A histidine on a short helix sits in the middle of this binding site, with a leucine on either side of it in the sequence. It belongs to the ribonuclease P protein component from the Patescibacteria group, possibly shown here as just one domain. Our binder is an antibody Fv, made of heavy chain (HC) and light chain (LC) variable domains.

The target: MLPRHHRLPLRFFRHQLQKSGRSISTLDLTLYYGSRESPESPSRLAIIISKKLIPSAVKRNLFRRQLQHHLHSLLPTIPVGYDFLILPKPSSLHLNFDQQRESLEKLFSKINTD

The starting antibody: VH: EVQLVESGGGLVQPGGSLRLSCAASGFTISDDAMHWVRQAPGKGLEWVGWINSFLGLTDYADSVKGRFTISADTSKNTAYLQMNSLRAEDTAVYYCARGHGSDFYWGQGTLVTVSS VL: DIQMTQSPSSLSASVGDRVTITCRASQDIDDGLAWYQQKPGKAPKLLIYSADTLKSGVPSRFSGSGSGTDFTLTISSLQPEDFATYYCQQYYSTSLTFGQGTKVEIK

The two are predicted to dock like this:
């Protein structure tokens, strides 16, 4: 589970990130991201799993917790001062626990922070 | 060492039922997606379906949807393919496979023959 | 299900030839495509994933290209051990689909 100061409030930030933030896509995941006002602010992250991908809310929450575990462990390598929104794609359901981490690492390695 | 051993194949009449087993060793089946793939004699590969037993998710090829059911018993480290309403075109060698990303670790296969 | 159509269904070639096999998806699958090699009596072997990424240990004469709907497997200089059947396979969706296969035979 992510610490509270690393959690992105979805109600206010989801639409802005999807409309005006940068995006990166891999086969398994889409990432929307944008700078926070202070580049020294802790990065905030959220995961949105669609009902179309996983109809059961219980199973969506289970998958979300798996991905959040990996995000927590990856925090030291993730750029500071950003908001991140992660959307799993259908192929991500084929990944085992270790492959989920590898897929997230690949995703974040593609970020342009210039 | 990863091993997958299929069993339960045989001769069955059209309209009949059969249950295949896939006993796994060298890994825990709840850690990976488990697939069934079939190959008719002299023909190509056809994916049948998969189960992710950790999330409780399944999906099936259109050709078998509604007739076949994939399940797993994690206490026995075994996946199952329940085949109902069998047709002649279901005749094939059935492989179980451990999904590991885009790669598969395959069993030896078990032959299912659907014939009068 | 996403349909995967390979072309040709078979071809004859000599050692040293350049071989090209194509695969077309019925819808955009991004780069969610793998290529497999299968020899008689053997399990399929993964060659390429993500359309163009060579699996570790696969010879560099194999290459893949394409994205979206049209994909190509190329063997730059065919070797005796490359005579086999090749399959494309999409893993973009939750259901998987193989192409029908392309048999590469000795001329």
């Amino acid at each position: 589970m992510l610490p509270r100061h690393h959690r992105l409030p979805l109600r206010f930030f989801r639409h802005q990130l999807q409309k005006s933030g940068r995006s990166i896509s891999t086969l398994d995941l889409t990432l929307y991201y944008g700078s926070r006002e202070s580049p020294e602010s802790p990065s905030r992250l959220a995961i949105i799993i669609s009902k179309k991908l996983i109809p059961s809310a219980v199973k969506r929450n289970l998958f979300r917790r798996q991905l959040q575990h990996h995000l927590h462990s990856l925090l030291p390598t993730i750029p500071v001062g950003y908001d991140f929104l992660i959307l799993p794609k259908p192929s991500s359901l084929h990944l085992n626990f270790d492959q989920q981490r590898e897929s997230l690492e690949k995703l974040f390695s593609k970020i342009n922070t210039d | 060492e990863v091993q997958l051993v299929e069993s339960g194949g045989g001769l069955v009449q059209p309209g009949g039922s059969l249950r295949l087993s896939c006993a796994a060793s060298g890994f825990t089946i709840s850690d990976d997606a488990m697939h069934w793939v079939r190959q008719a004699p002299g023909k190509g590969l056809e994916w049948v379906g998969w189960i992710n037993s950790f999330l409780g998710l399944t999906d099936y090829a259109d050709s078998v949807k509604g007739r076949f059911t994939i399940s797993a018993d994690t206490s026995k480290n075994t996946a199952y393919l329940q085949m109902n309403s069998l047709r002649a075109e279901d005749t094939a060698v059935y492989y179980c496979a451990r999904g590991h990303g885009s790669d598969f670790y395959w069993g030896q296969g078990t032959l299912v023959t659907v014939s009068s | 299900d996403i349909q995967m159509t390979q072309s040709p269904s078979s071809l004859s070639a000599s050692v040293g030839d350049r071989v090209t096999i194509t695969c077309r998806a019925s819808q955009d699958i991004d780069d969610g495509l793998a290529w497999y090699q299968q020899k008689p009596g053997k399990a399929p072997k993964l060659l390429i994933y993500s359309a163009d990424t060579l699996k570790s240990g696969v010879p560099s004469r194999f290459s893949g290209s394409g994205s979206g709907t049209d994909f190509t497997l190329t063997i730059s200089s065919l070797q005796p051990e490359d005579f086999a059947t090749y399959y494309c396979q999409q893993y973009y969706s939750t259901s998987l689909t193989f192409g029908q296969g392309t048999k590469v035979e000795i001329k």

Every structure and outcome here is computed, and no verdict on binding has been checked by experiment. Numbering runs sequentially along each chain, rather than by an antibody scheme. Antibody residues carry HC or LC, and residues without a prefix belong to the target.

That histidine is H94. In the starting model, HC W50 and LC L96 rest against it, and the LC S93 backbone hydrogen-bonds to it. The HC CDR-H2 loop spreads over L93 and a helix bearing K59, L62, F63 and Q66, while HC D32 and HC H100 hydrogen-bond to N96. On the other side, LC Y91 and LC Y92 cover L27. Each mutant is built on the best design so far and compared with it.

## Mutant 1: HC N52I

HC N52I is inferior to the starting design by the score. The original asparagine, in CDR-H2, only grazes L93, whereas isoleucine presses against both L93 and H94. HC A33 also reaches H94, but HC W50 and HC L57 lose their hold on L93, and the HC G101 backbone loses its hydrogen bond to Q99. The branched side chain may be displacing neighbors that already cover this patch well.

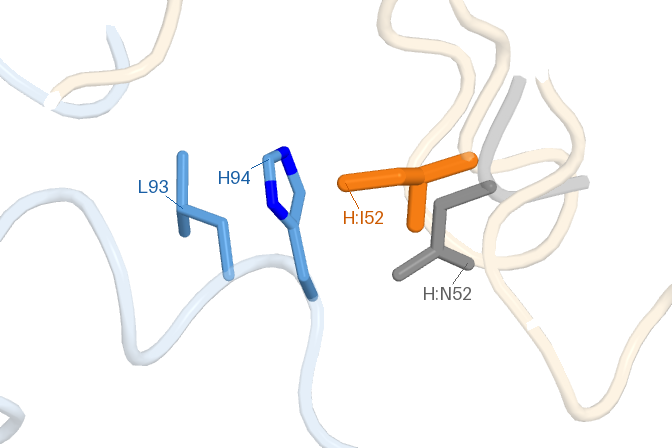
HC N52I beside L93 and H94, with the old side chain in gray, the new one in orange and target residues in blue. Only one of the repeated predictions is pictured each time, with dashes for its possible hydrogen bonds; the text counts only contacts that most of the models share.

## Mutant 2: HC L55Q and LC I29W

Together, HC L55Q and LC I29W are predicted to be harmless, but no improvement. Glutamine at HC 55 keeps the leucine's contact with F63 and trades L62 for a hydrogen bond to Q66. In CDR-L1, the tryptophan merely brushes L27, as the isoleucine did.

HC N52 gains a hydrogen bond to the L93 backbone, and HC F54 adds a backbone bond to Q66 and contact with F97, while the HC G101 bond to Q99 goes. Gains and losses seem to cancel, and the starting design stays.

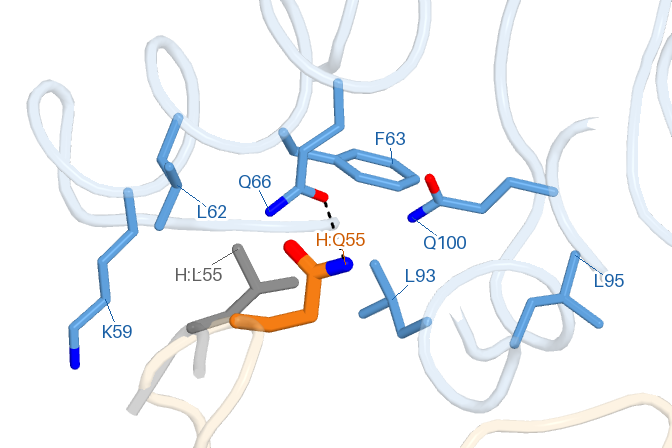
HC L55Q among target residues including L62, F63 and Q66.

## Mutant 3: HC D31S and HC L55S

The pair HC D31S and HC L55S is predicted to be very harmful. The mutant has no reliable placement on the target, so only the old contacts can guide us. HC D31, in CDR-H1, lies at the fringe of N96 and F97, while HC L55 covers L62 and F63. Serine is probably too short to cover that greasy surface as leucine or glutamine can, although the two swaps cannot be separated.

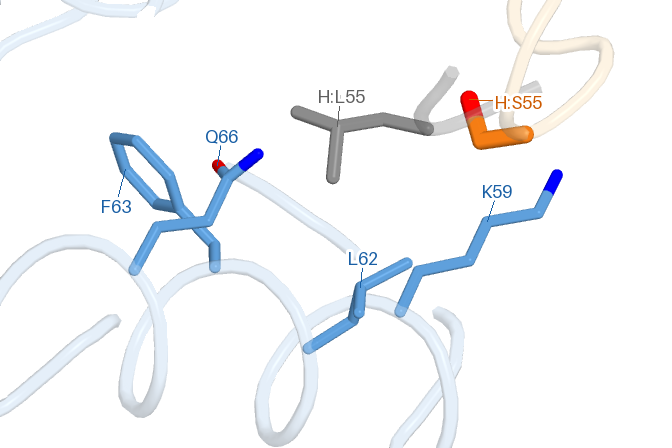
HC L55S laid onto the earlier design's pose, near K59, L62, F63 and Q66.

## Mutant 4: LC Y91N and LC Y92D

Combining LC Y91N with LC Y92D gives a mutant that is far inferior by the score. Both CDR-L3 tyrosines normally lie against L27, and without them the modelled binding mode is uncertain. Aromatic rings offer a leucine broad nonpolar faces, which a small amide and a carboxylate are unlikely to replace.

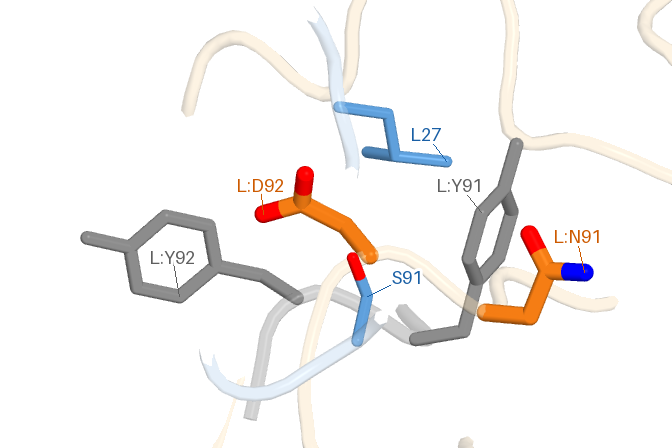
LC Y91N and LC Y92D with L27 and S91.

## Mutant 5: LC Y91R and LC T94S

LC Y91R with LC T94S is also predicted to do serious harm, and again no trustworthy pose emerges. The first swap puts a flexible, charged side chain where a ring met L27. The second removes a methyl group from the threonine that rests on P90. Either could cost nonpolar contact.

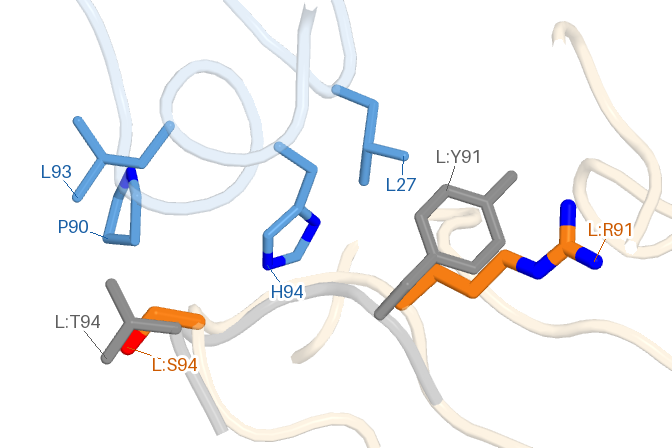
LC Y91R and LC T94S with L27, P90, L93 and H94.

## Mutant 6: HC F54Y and LC Y91Q

By the score, HC F54Y plus LC Y91Q is inferior. Tyrosine at HC 54 leans on Q66 just as phenylalanine did, but glutamine at LC 91 only skims L27 and S91. Poorer coverage of L27 is the likelier cause, since that is where the contacts change.

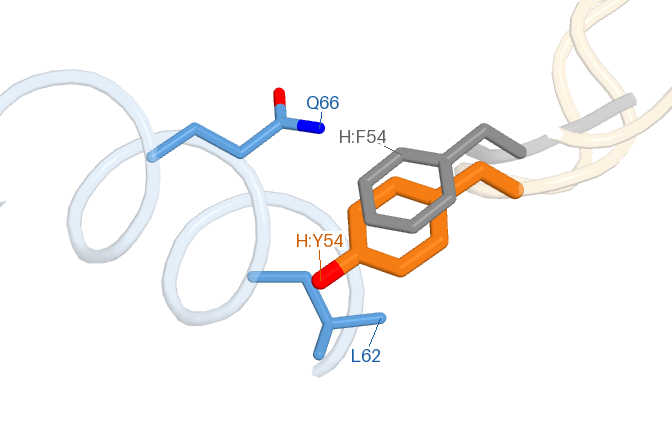
HC F54Y next to L62 and Q66.

## Mutant 7: HC N52M and HC G56W

The CDR-H2 swaps HC N52M and HC G56W are predicted to be harmful together. Methionine makes fuller contact with L93 than asparagine did, and the tryptophan keeps the glycine's backbone hydrogen bond to K59. Nothing in these contacts explains the decline, though this is another large hydrophobic residue at HC 52 that brings no overall gain.

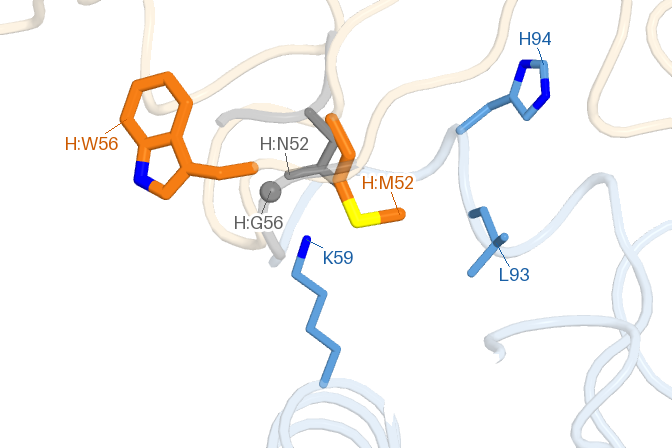
HC N52M and HC G56W with K59, L93 and H94.

## Mutant 8: LC Y91E

On its own, LC Y91E is far inferior by the score. The tyrosine's contact with L27 gives way to a complex that cannot be modelled with any assurance. This single swap shows that a change at LC 91 is enough to upset the prediction, plausibly because a carboxylate is a poor partner for a leucine.

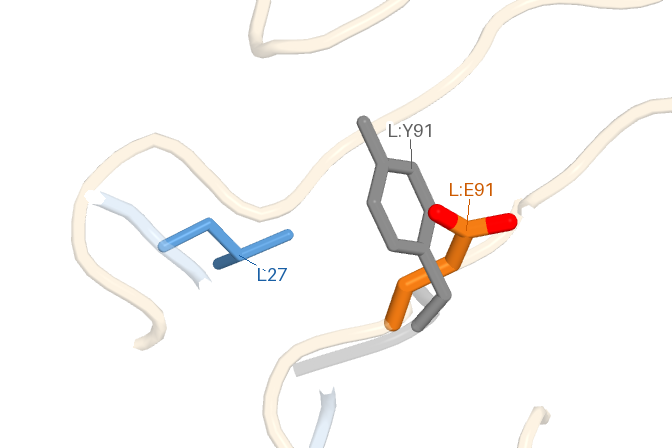
LC Y91E laid onto the earlier design's pose beside L27.

## Mutant 9: LC D30E and LC Y92G

The prediction for LC D30E with LC Y92G is a harmful one. Glutamate preserves the aspartate's salt bridge from CDR-L1 to K89, while glycine leaves only glancing contact with L27 and S91. Losing a side chain over L27 is the more obvious suspect, and the starting design remains the best design so far.

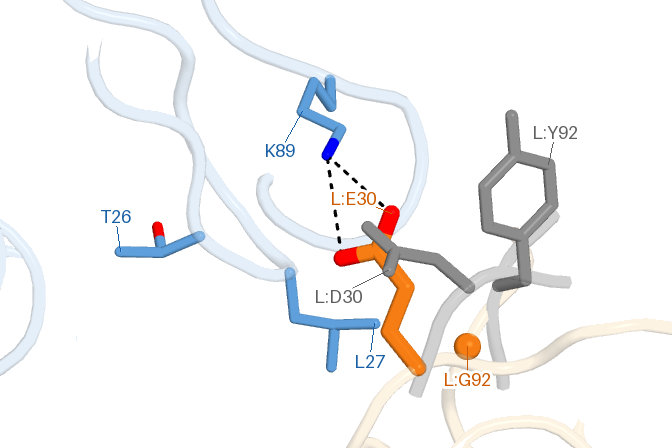
LC D30E and LC Y92G with T26, L27 and K89.

## Mutant 10: LC D30N and LC T94I

LC D30N and LC T94I together are superior by the score, and this becomes the best design so far. Asparagine gives up the K89 salt bridge and sits lightly near S25, T26, L27 and K89. Isoleucine keeps the threonine's contact with P90, extends to L93 and hydrogen-bonds to H94 through its backbone.

HC A33 and HC H35 now meet H94, and HC D32 settles against N96. The backbone bonds from HC G101 to Q99 and from LC S93 to H94 disappear. Better nonpolar coverage of this helix is a reasonable explanation, though neither swap is tested alone.

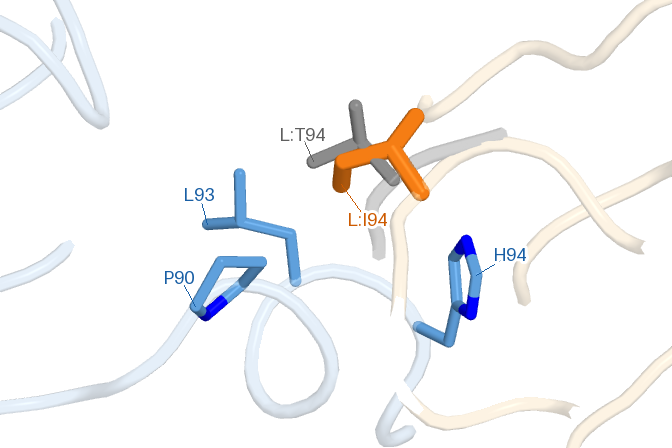
LC T94I beside P90, L93 and H94.

## Mutant 11: HC H100P and LC N30I

Adding HC H100P and LC N30I is predicted to be helpful, so both are carried forward. In the preceding design, the CDR-H3 histidine lies against H94 and L95, with a backbone hydrogen bond to Q99. Proline retains only the H94 contact. Isoleucine at LC 30 stays on the margins of T26, L27 and K89.

The contacts do not account for the gain. Proline might stiffen the loop in a useful shape, but that is conjecture.

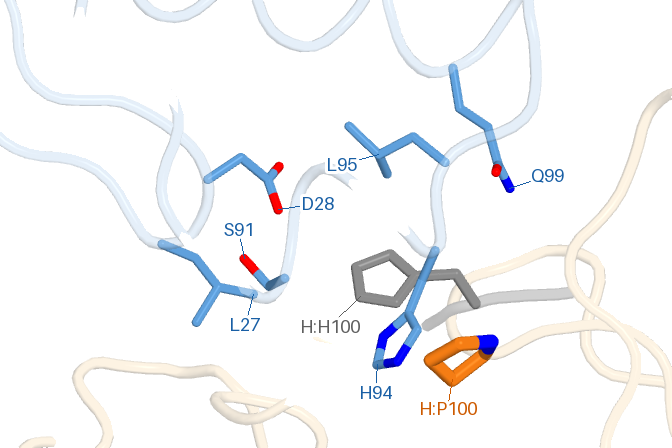
HC H100P among target residues including H94, L95 and Q99.

## Mutant 12: LC D31I and LC S93G

With LC D31I and LC S93G, the design is inferior by the score. In the best design so far, LC D31 forms a salt bridge with K106, whereas isoleucine finds no lasting partner. Glycine at LC 93 turns faint contact with P90 and H94 into a backbone hydrogen bond to H94, and LC Y92 bonds to S91, backbone to backbone. The lost charge pair, or a floppier CDR-L3, may outweigh these additions.

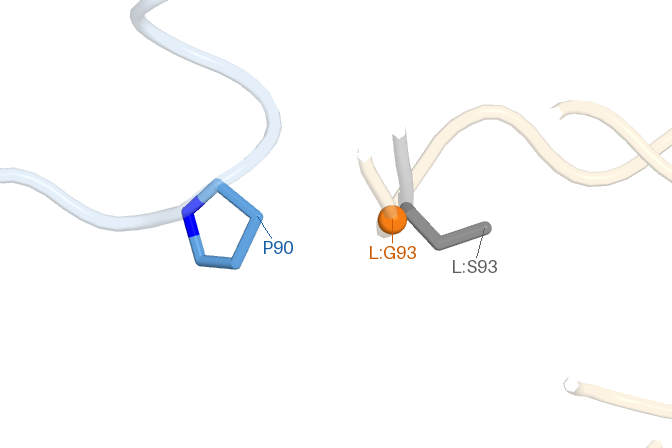
LC S93G near P90.

## Mutant 13: LC Y92K

LC Y92K is predicted to be harmless, with no clear benefit, and is not kept. Lysine lies against L27 as the tyrosine did. Its long hydrocarbon stem can presumably stand in for the ring, which the short aspartate and the glycine tried earlier would struggle to do.

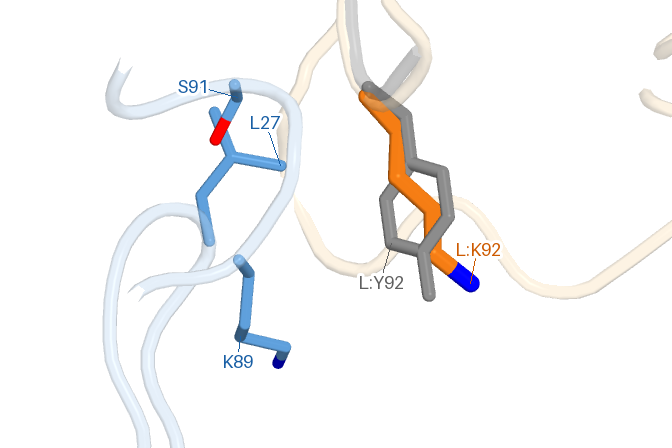
LC Y92K with L27, K89 and S91.

## Mutant 14: HC F54Y and LC Y92K

Pairing HC F54Y with LC Y92K leaves the score about level. The new tyrosine keeps Q66 and adds L62, while the lysine still covers L27 and gains a backbone-to-backbone bond with S91. HC D103 also hydrogen-bonds to N96. These extra contacts bring no evident advantage, and neither swap is retained. The apparent tolerance for HC F54Y does point further toward LC Y91Q as the problem in mutant 6.

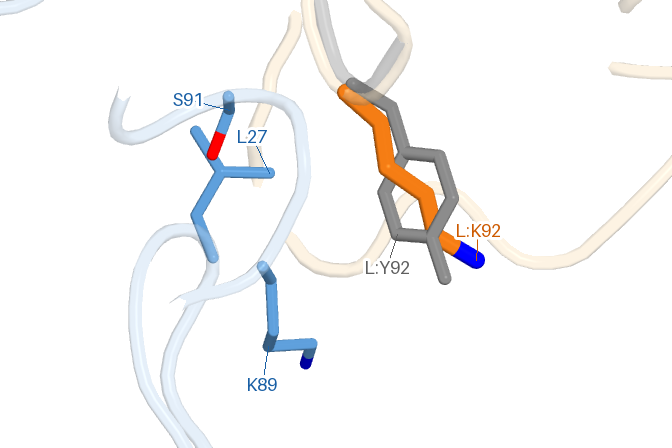
LC Y92K in this double mutant, with L27, K89 and S91.

## Mutant 15: HC A33L

A single CDR-H1 swap, HC A33L, is predicted to be harmful. Alanine touches H94, and leucine spreads across H94, L95 and N96. Although that looks like more contact, the space may fit little beyond a methyl group, so a larger side chain could crowd the interface.

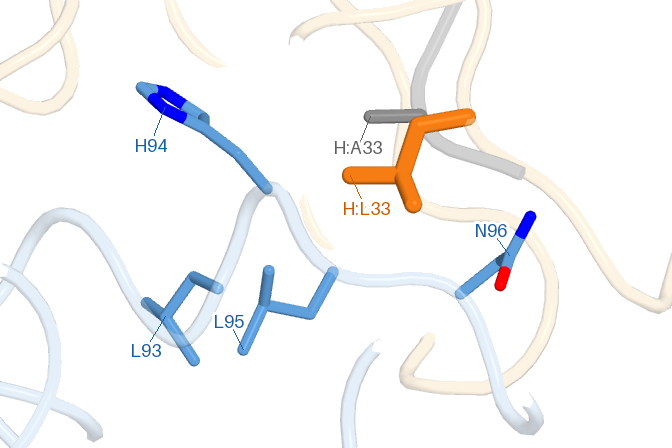
HC A33L beside L93, H94, L95 and N96.

## Mutant 16: HC D103L

HC D103L is superior by the score and joins the best design so far. The CDR-H3 aspartate only brushes N96 and Q99, and leucine has no consistent contact with the target at all. Meanwhile, HC P100 shifts from H94 to Q99. The benefit looks indirect, perhaps from reshaping the loop or removing a poorly paired charge near the interface.

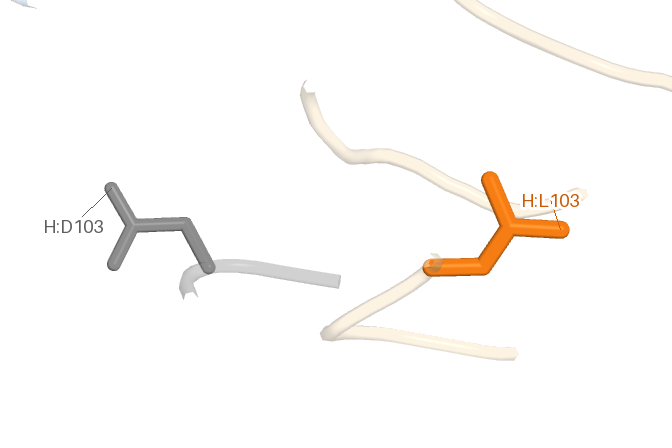
HC D103L with the old binder laid onto the new pose, and no target residue close enough to be drawn.

## Mutant 17: HC N52S and LC Y91W

Making HC N52S and LC Y91W together yields an inferior design by the score. By now HC N52 hydrogen-bonds to the L93 backbone, and serine loses that link. Tryptophan covers L27 as tyrosine did. Nearby, HC L55 moves from L62 to L93, HC F54 reaches F97 and HC P100 returns to H94. The missing hydrogen bond may be responsible, but so may the bulkier ring.

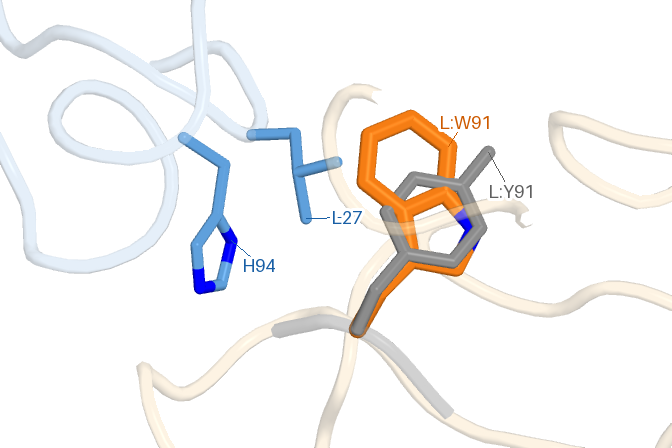
LC Y91W with L27 and H94.

## Mutant 18: HC A33K

HC A33K is predicted to be strongly harmful. Lysine keeps the alanine's contact with H94 and adds a hydrogen bond to it. HC P100 and the LC S93 backbone also engage H94, but HC W50 loses L93 and LC I94 loses its backbone bond to H94. As with leucine, extra bulk here appears to disturb the fit, and burying a charge could add to the cost.

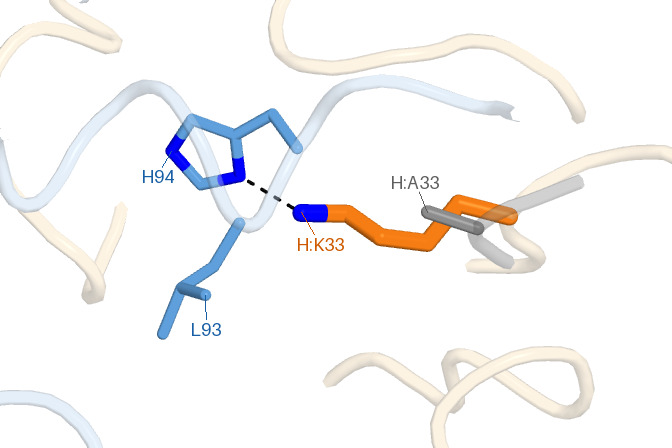
HC A33K beside L93 and H94.

## What this target wants

The best design overall is mutant 16, which carries HC H100P, HC D103L, LC D30I and LC T94I. It is far superior to the start by the score, and its interface is predicted with confidence.

The final antibody: VH: EVQLVESGGGLVQPGGSLRLSCAASGFTISDDAMHWVRQAPGKGLEWVGWINSFLGLTDYADSVKGRFTISADTSKNTAYLQMNSLRAEDTAVYYCARGPGSLFYWGQGTLVTVSS VL: DIQMTQSPSSLSASVGDRVTITCRASQDIIDGLAWYQQKPGKAPKLLIYSADTLKSGVPSRFSGSGSGTDFTLTISSLQPEDFATYYCQQYYSISLTFGQGTKVEIK

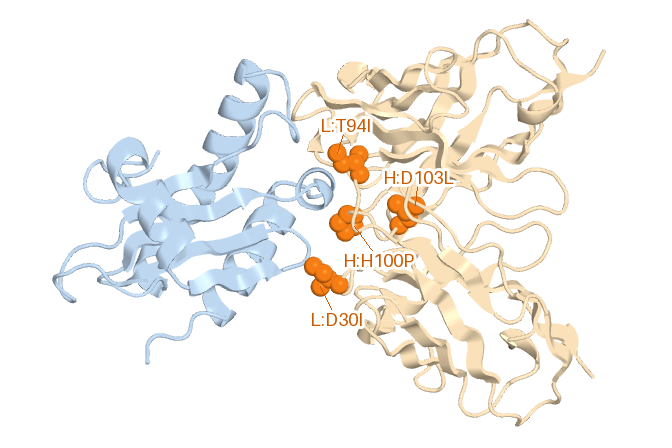
The whole final complex, with the target in pale blue, the binder in pale orange and side chains that differ from the start as orange spheres.

The predictions favor a close fit around P90, L93 and H94. LC I94 supplies nonpolar contact and a backbone hydrogen bond, HC W50 and HC L57 cover L93, and HC N52 bonds to its backbone. HC 33 does best as a small alanine facing H94.

Over L27, they favor tyrosine at LC 91 and a side chain with ample nonpolar surface, tyrosine or lysine, at LC 92. The helix bearing L62, F63 and Q66 suits an aromatic ring at HC 54 and leucine, or possibly glutamine, at HC 55. HC D32 bonds to N96, the HC G56 backbone to K59, and LC D31 pairs with K106, while the K89 salt bridge appears dispensable. In CDR-H3, the favored design has proline at HC 100 and leucine at HC 103.

The predictions argue against polar or charged replacements at LC 91, bulk at HC 33, large hydrophobic residues at HC 52, and probably very short side chains at HC 55 or LC 92. At this site, a new contact often comes at the expense of its neighbors.